Minibinder design against a CheW-like domain-containing protein

The target is a CheW-like domain-containing protein from Methylophaga sp.

Target sequence: MLFIPSDTSSDAYEAATTLEKAIEQAKPIANNKDWRTSDFQALIFDVQGLKLAIPLHDLNGILTWPEKSLPKIPGKPNWYSGLYSQGHQHTQVIDTGHIVLPSQYQNSKNKSQFIIAIANGKWGLACNKVESVVTLSPDDVRWRQHSGKRPWLAGTVLKQMCSILNIDELIKKF

Starting binder sequence: QEKKKKMKLKEQFFIQLIIIFDDTDDDEDNGFKGLRKVAEKLFEAFFDFVTRGNLSEDEVDKLMKKFMELFFTLVERAEEQQ

The two are predicted to dock like this:
């Protein structure tokens, strides 16, 4: 289910509506096991200065950070931001920067404003800004050849200079 | 102002640089660790050079993207030599 931000300006509402249409169009592509070999769409967003991209077939929606703080759950790691609950939607929010940023950049004072819902809404990635949806060809991406310290890194989009997430690998860290 | 915006842009590119090299420069091996340090110094020198002029933030962004493509290519070539 695609989520529309609750506190929308005109630009934010239009972006959310356009994204909802793009996500629905990407669902048939997600069932293609060869998706990295053909054109695909990705959402570009910002986490404390790091530009990231998520393939639209992995995206379930975008939530606006609630006015109330997210409830913390005792015993959860420091990268667990809290539980987003509205209606039947229960999304565990992750402090994305704690996982993806180099350690010297993990103490940003910038507040998260959005949550990128993934894995059928089970998980959410906290982020500071949602930027745009782009269409990428396989040649636009420098795909990583091997696992390294960052299994969540699928490759780099050269034109946007952003890192594409491998969502299946990222979820394993939770 | 515009200087503050350019410093913000520098930080964005530098974070991507770190990520590109961090996976290839884990060990104390002389090849990859040396390459990362050189790349960081070249990045600082190039950014300082580009921002001395009267270039707009957009022009700086375009030049930095082209420069970052060089570093990605260097990493790819270094990994192929492994």

All structures and binding outcomes here are computed predictions, and none has been measured in an experiment.

With Ile15→Val in helix 1, the binder is predicted to grip the target worse than the starting design. Ile15 lies against the target's Gly49, Leu50 and Tyr105, whereas the variant cannot be placed reliably. Valine may be too short for this hydrophobic patch.

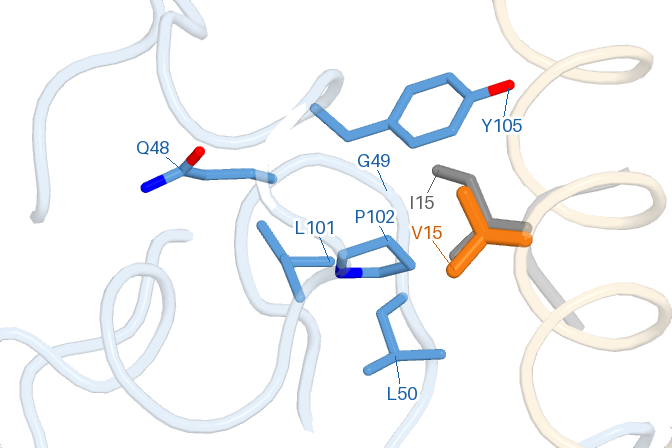
Ile15→Val near target Gly49, Leu50 and Tyr105, with the old side chain gray, the new one orange and target residues blue. Each close-up shows one of several predicted models, with close polar atoms joined by dashes; some don't hold up in repeat predictions, and the text doesn't count them.

If Gln16→Asn is introduced in helix 1, predicted binding improves, making this the best design so far. The shorter amide keeps a hydrogen bond to the target's Lys51 backbone and trades those to Met161 and Ser163 for one to the Gly49 backbone. It may let the helix sit closer, since binder Ile20 now reaches target Thr156 and Leu158.

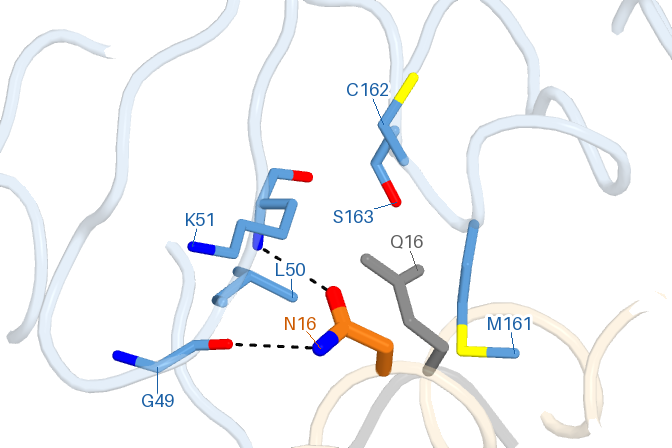
Gln16→Asn among target Gly49, Lys51, Met161 and Ser163.

Here Glu28→Phe in a loop and Lys65→Pro in helix 3 sharply lower predicted binding. Glu28 has no lasting partner, while Lys65 rests on target Gln160 and Met161. No dependable complex emerges, possibly because proline disrupts the helix, though neither edit is tested alone.

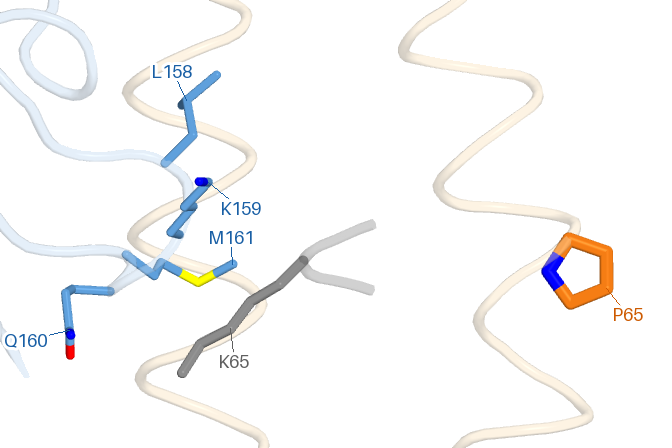
Lys65→Pro, overlaid on the earlier pose, beside target Gln160 and Met161.

For the variant with Phe13→Met in helix 1 and Lys65→Met, the modelled interface binds far worse. Both original side chains touch target Met161, and without them the binder's position is uncertain. The lost ring, the lost charge or both could be responsible.

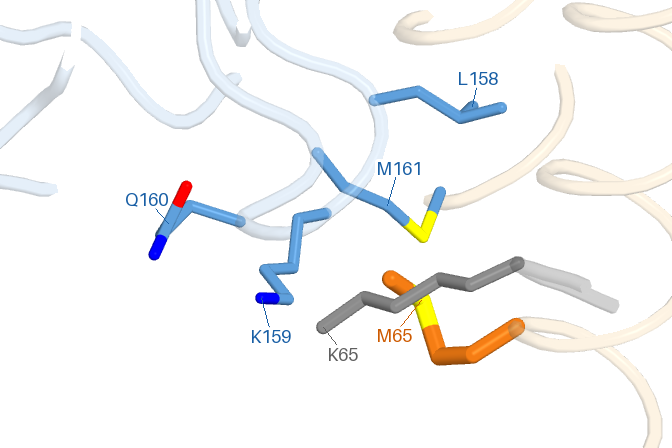
Lys65→Met beside target Leu158 through Met161.

Predicted binding after Phe13→Tyr is worse than that of the best design so far. The ring still meets target Met161, but binder Lys65 loses that residue and binder Glu69 leaves target Lys159. The added hydroxyl may disturb the seating of helix 3.

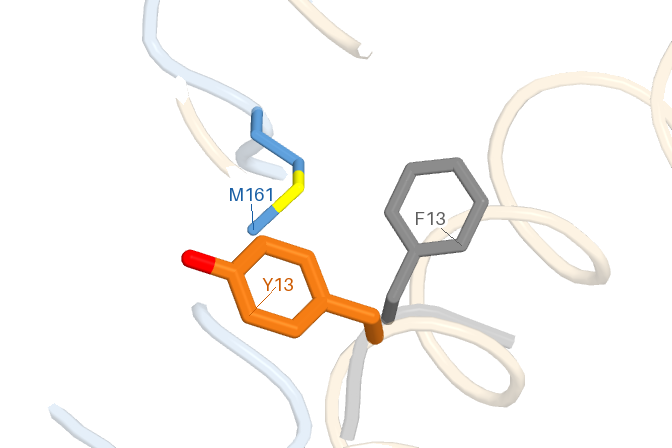
Phe13→Tyr beside target Met161.

The model suggests that Ile20→Ala in helix 1 with Glu76→Met in helix 3 greatly hinders recognition of the target. Alanine gives up packing against target Thr156 and Leu158, though its backbone bonds to Arg142. Methionine replaces a salt bridge to that arginine with packing there and on Leu158. Binder Glu79 takes over the bridge, which apparently does not offset the losses.

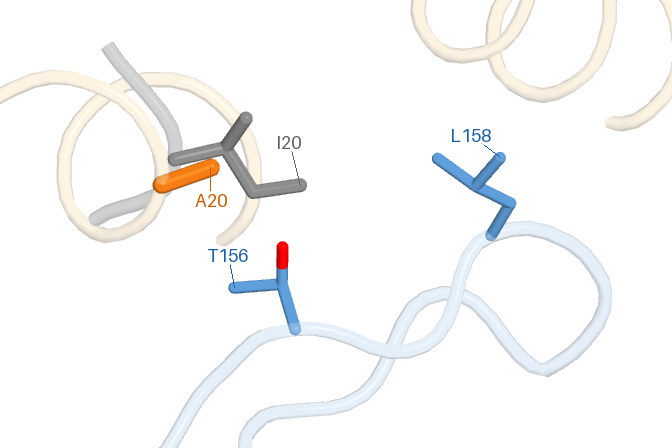
Ile20→Ala near target Thr156 and Leu158.

With Glu76→Tyr alone, the binder is expected to hold the target less well. Tyrosine lies against target Arg142 and Leu158 but cannot form the salt bridge, and binder Asp23 also loses its bridge to target Arg144. Charge seems more useful here than added packing.

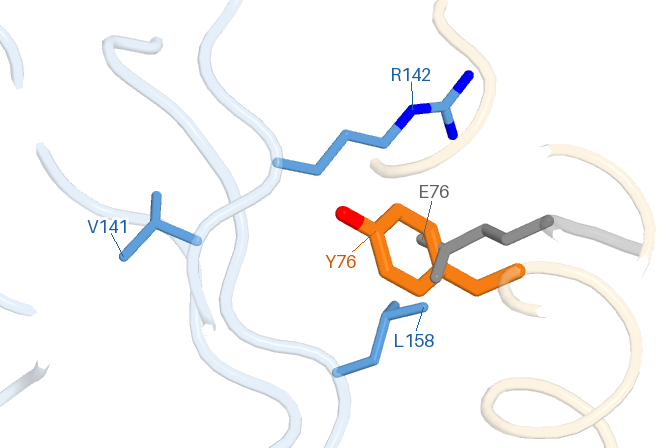
Glu76→Tyr near target Arg142 and Leu158, with the old binder overlaid on the new pose.

If Ile15→Lys is introduced along with Glu69→Leu in helix 3, predicted binding is severely impaired. Ile15 touches target Leu50 and Tyr105, and Glu69 touches target Leu158 and Lys159, but the variant finds no convincing fit. A charge in the hydrophobic patch is a plausible cause that this step cannot isolate.

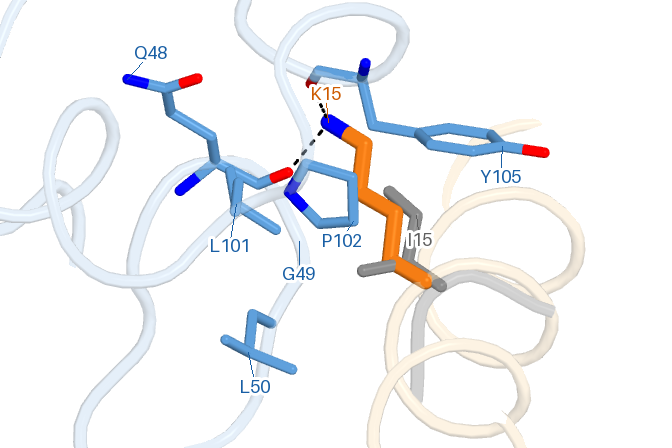
Ile15→Lys near target Leu50, Leu101 and Tyr105.

Here Ile19→Trp in helix 1 lowers computed binding by a wide margin. Isoleucine fits against target Pro102 and Arg150, while the tryptophan variant has no trustworthy placement. Its double ring probably needs more room than the site offers.

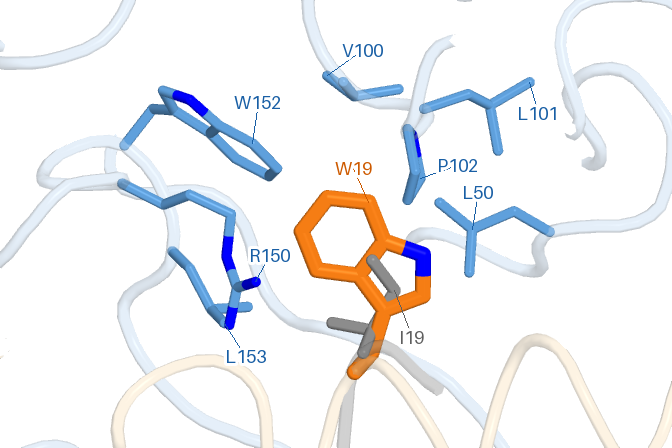
Ile19→Trp among target Leu50, Pro102, Arg150 and Trp152.

For the Ile15→Tyr variant, the interface is predicted to bind far worse. The fit against target Leu50 and Tyr105 gives way to an unresolved arrangement, suggesting that a large ring with a polar tip does not suit this patch.

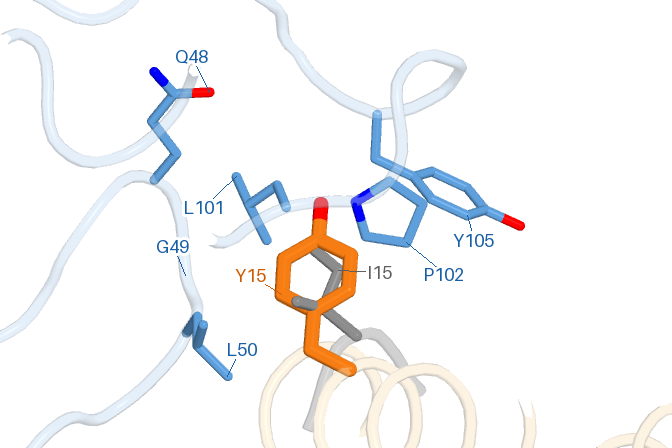
Ile15→Tyr near target Leu50, Pro102 and Tyr105.

Modelled binding after Met68→Ile and Glu69→Lys, both in helix 3, falls below that of the best design so far. Ile68 keeps target Met161 but misses Leu158, and Lys69 loses the glutamate's contacts with target Leu158 and Lys159. Shorter reach and charge repulsion could each contribute.

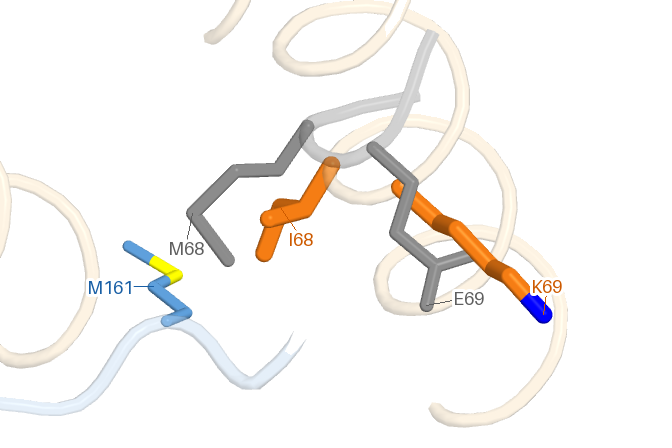
Met68→Ile and Glu69→Lys near target Met161, with the old binder overlaid on the new pose.

The model suggests that Asn16→Ser strongly hinders recognition. Asparagine hydrogen-bonds to the target backbone at Gly49 and Lys51, and the serine variant cannot be positioned with confidence. A short hydroxyl side chain probably cannot bridge the same groups.

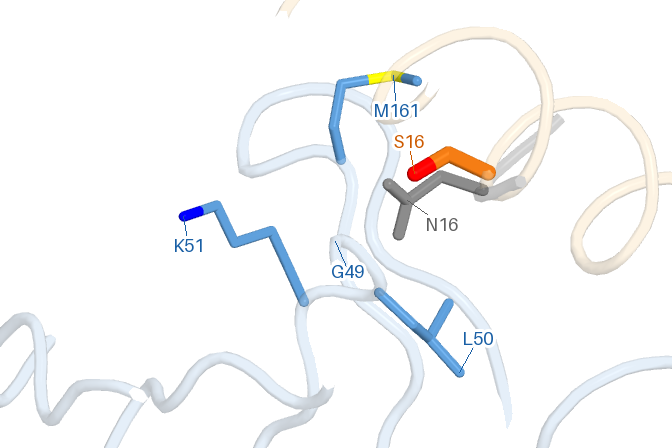
Asn16→Ser beside target Gly49, Leu50, Lys51 and Met161.

With Phe13→Ile, the binder's predicted grip weakens. Isoleucine only grazes target Met161, and binder Asp23 loses its salt bridge to target Arg144, despite new packing elsewhere. Together with the tyrosine result, this points to a preference for an unsubstituted aromatic ring.

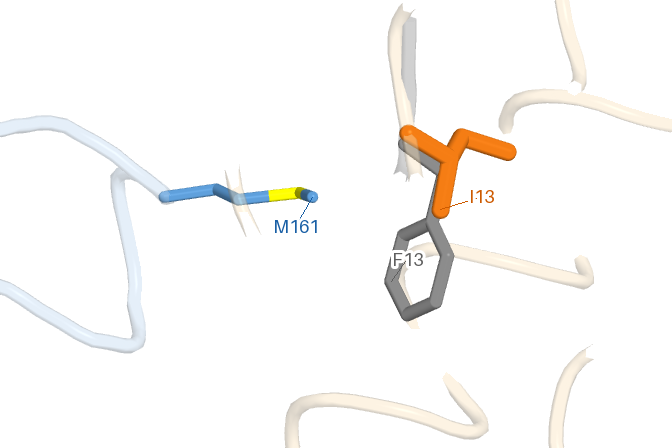
Phe13→Ile beside target Met161.

If Gln12→Asn and Ile15→Leu are introduced together in helix 1, predicted binding improves, and both join Asn16 in the best design so far. Where Gln12 rests on target Gly49, Asn12 hydrogen-bonds to the target backbone at Lys51 and Met161. Leu15 keeps target Leu50 and Tyr105 and adds Gly49 and Leu101. The binder shifts, bringing its Phe14 onto target Tyr105 and breaking the bond from its Asn16 to target Gly49. Either edit, or both, may supply the gain.

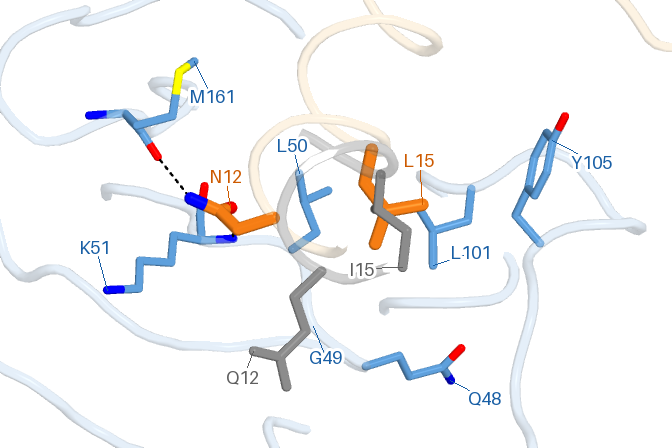
Gln12→Asn and Ile15→Leu among target Leu50, Lys51, Leu101, Tyr105 and Met161.

Here Leu15→Gln greatly lowers predicted binding. Leucine nestles among target Gly49, Leu50, Leu101 and Tyr105, whereas glutamine yields no credible complex. The two are similar in size, so polarity is the likely problem.

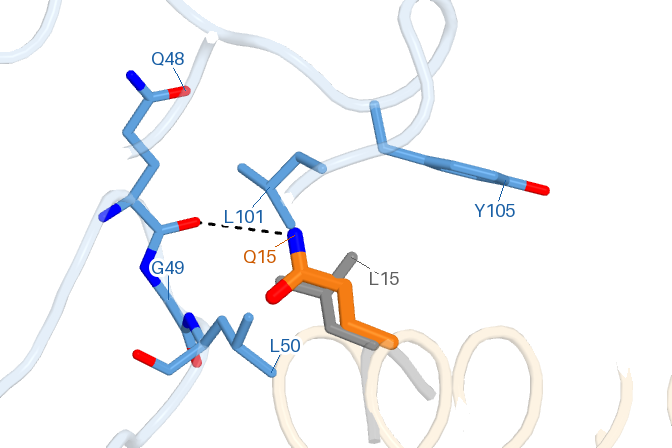
Leu15→Gln near target Leu50, Leu101 and Tyr105.

For the Phe72→Leu variant in helix 3, the modelled interface binds better, and the edit is kept. Leucine retains target Arg142, Thr156 and Leu158 while releasing Met161. Binder Asp22 and Asp23 gain salt bridges to target Arg150 and Arg144, respectively, so the smaller side chain may let the binder settle against that basic loop.

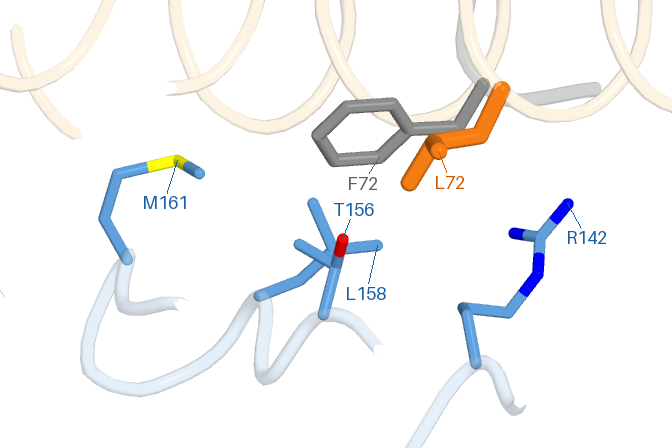
Phe72→Leu among target Arg142, Thr156, Leu158 and Met161.

Predicted binding after Glu79→Leu in helix 3 is far worse than that of the best design so far. A salt bridge to target Arg144 gives way to packing against Arg142, the binder shifts, and its Asn12 loses target Lys51. The acid may help set the orientation of the whole binder.

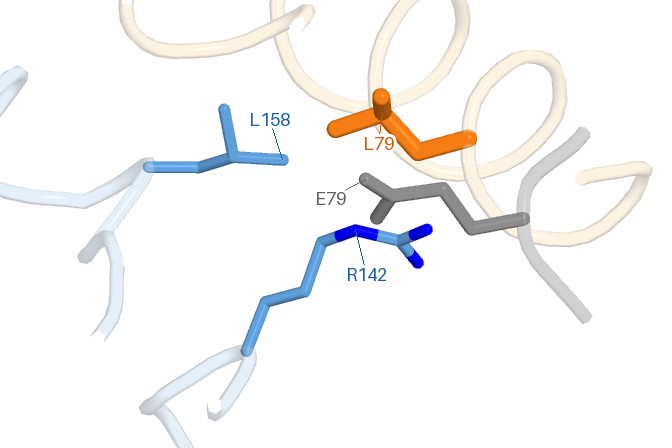
Glu79→Leu near target Arg142 and Leu158, with the old binder overlaid on the new pose.

The best design overall carries Gln12→Asn, Ile15→Leu, Gln16→Asn and Phe72→Leu. It is predicted to bind far better than the start, with a confidently modelled interface.

Final binder sequence: QEKKKKMKLKENFFLNLIIIFDDTDDDEDNGFKGLRKVAEKLFEAFFDFVTRGNLSEDEVDKLMKKFMELFLTLVERAEEQQ

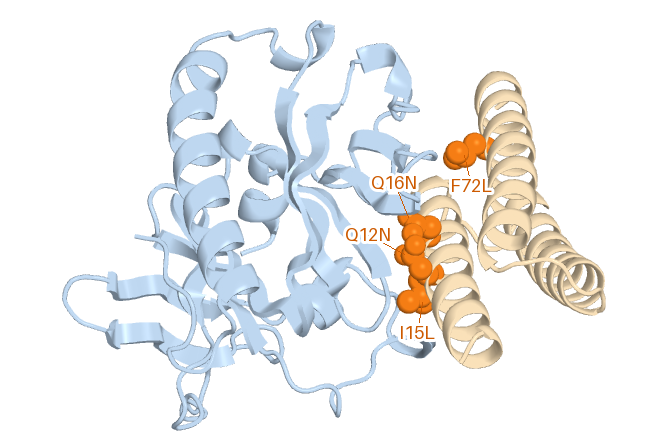
The final complex, with the target pale blue, the binder pale orange and the changed side chains as orange spheres.

Along binder helix 1, the predictions favor a medium-sized aliphatic residue at position 15, facing target Leu50 and Tyr105, over smaller, aromatic or polar ones. They favor asparagine at 16, which ends up bonded to target Ser163, and at 12, which bonds to the target backbone at Lys51 and Met161, although the gain from Asn12 and Leu15 is seen only as a pair. Phenylalanine at 13 suits target Met161, and isoleucine at 19 fares much better than tryptophan.

Along helix 3, they favor leucine at 72 against target Thr156 and Leu158, and glutamates at 76 and 79 opposite target Arg142 and Arg144. Binder Asp22, Asp23 and Asp26 pair with the same basic loop but are untested. Edits to binder Ile20, Lys65, Met68 and Glu69 lose ground only in paired trials, so the case for keeping each is tentative. Above all, the predictions argue against polarity at 15, extra bulk at 15 or 19, serine at 16, and trading the acids at 76 and 79 for hydrophobic packing.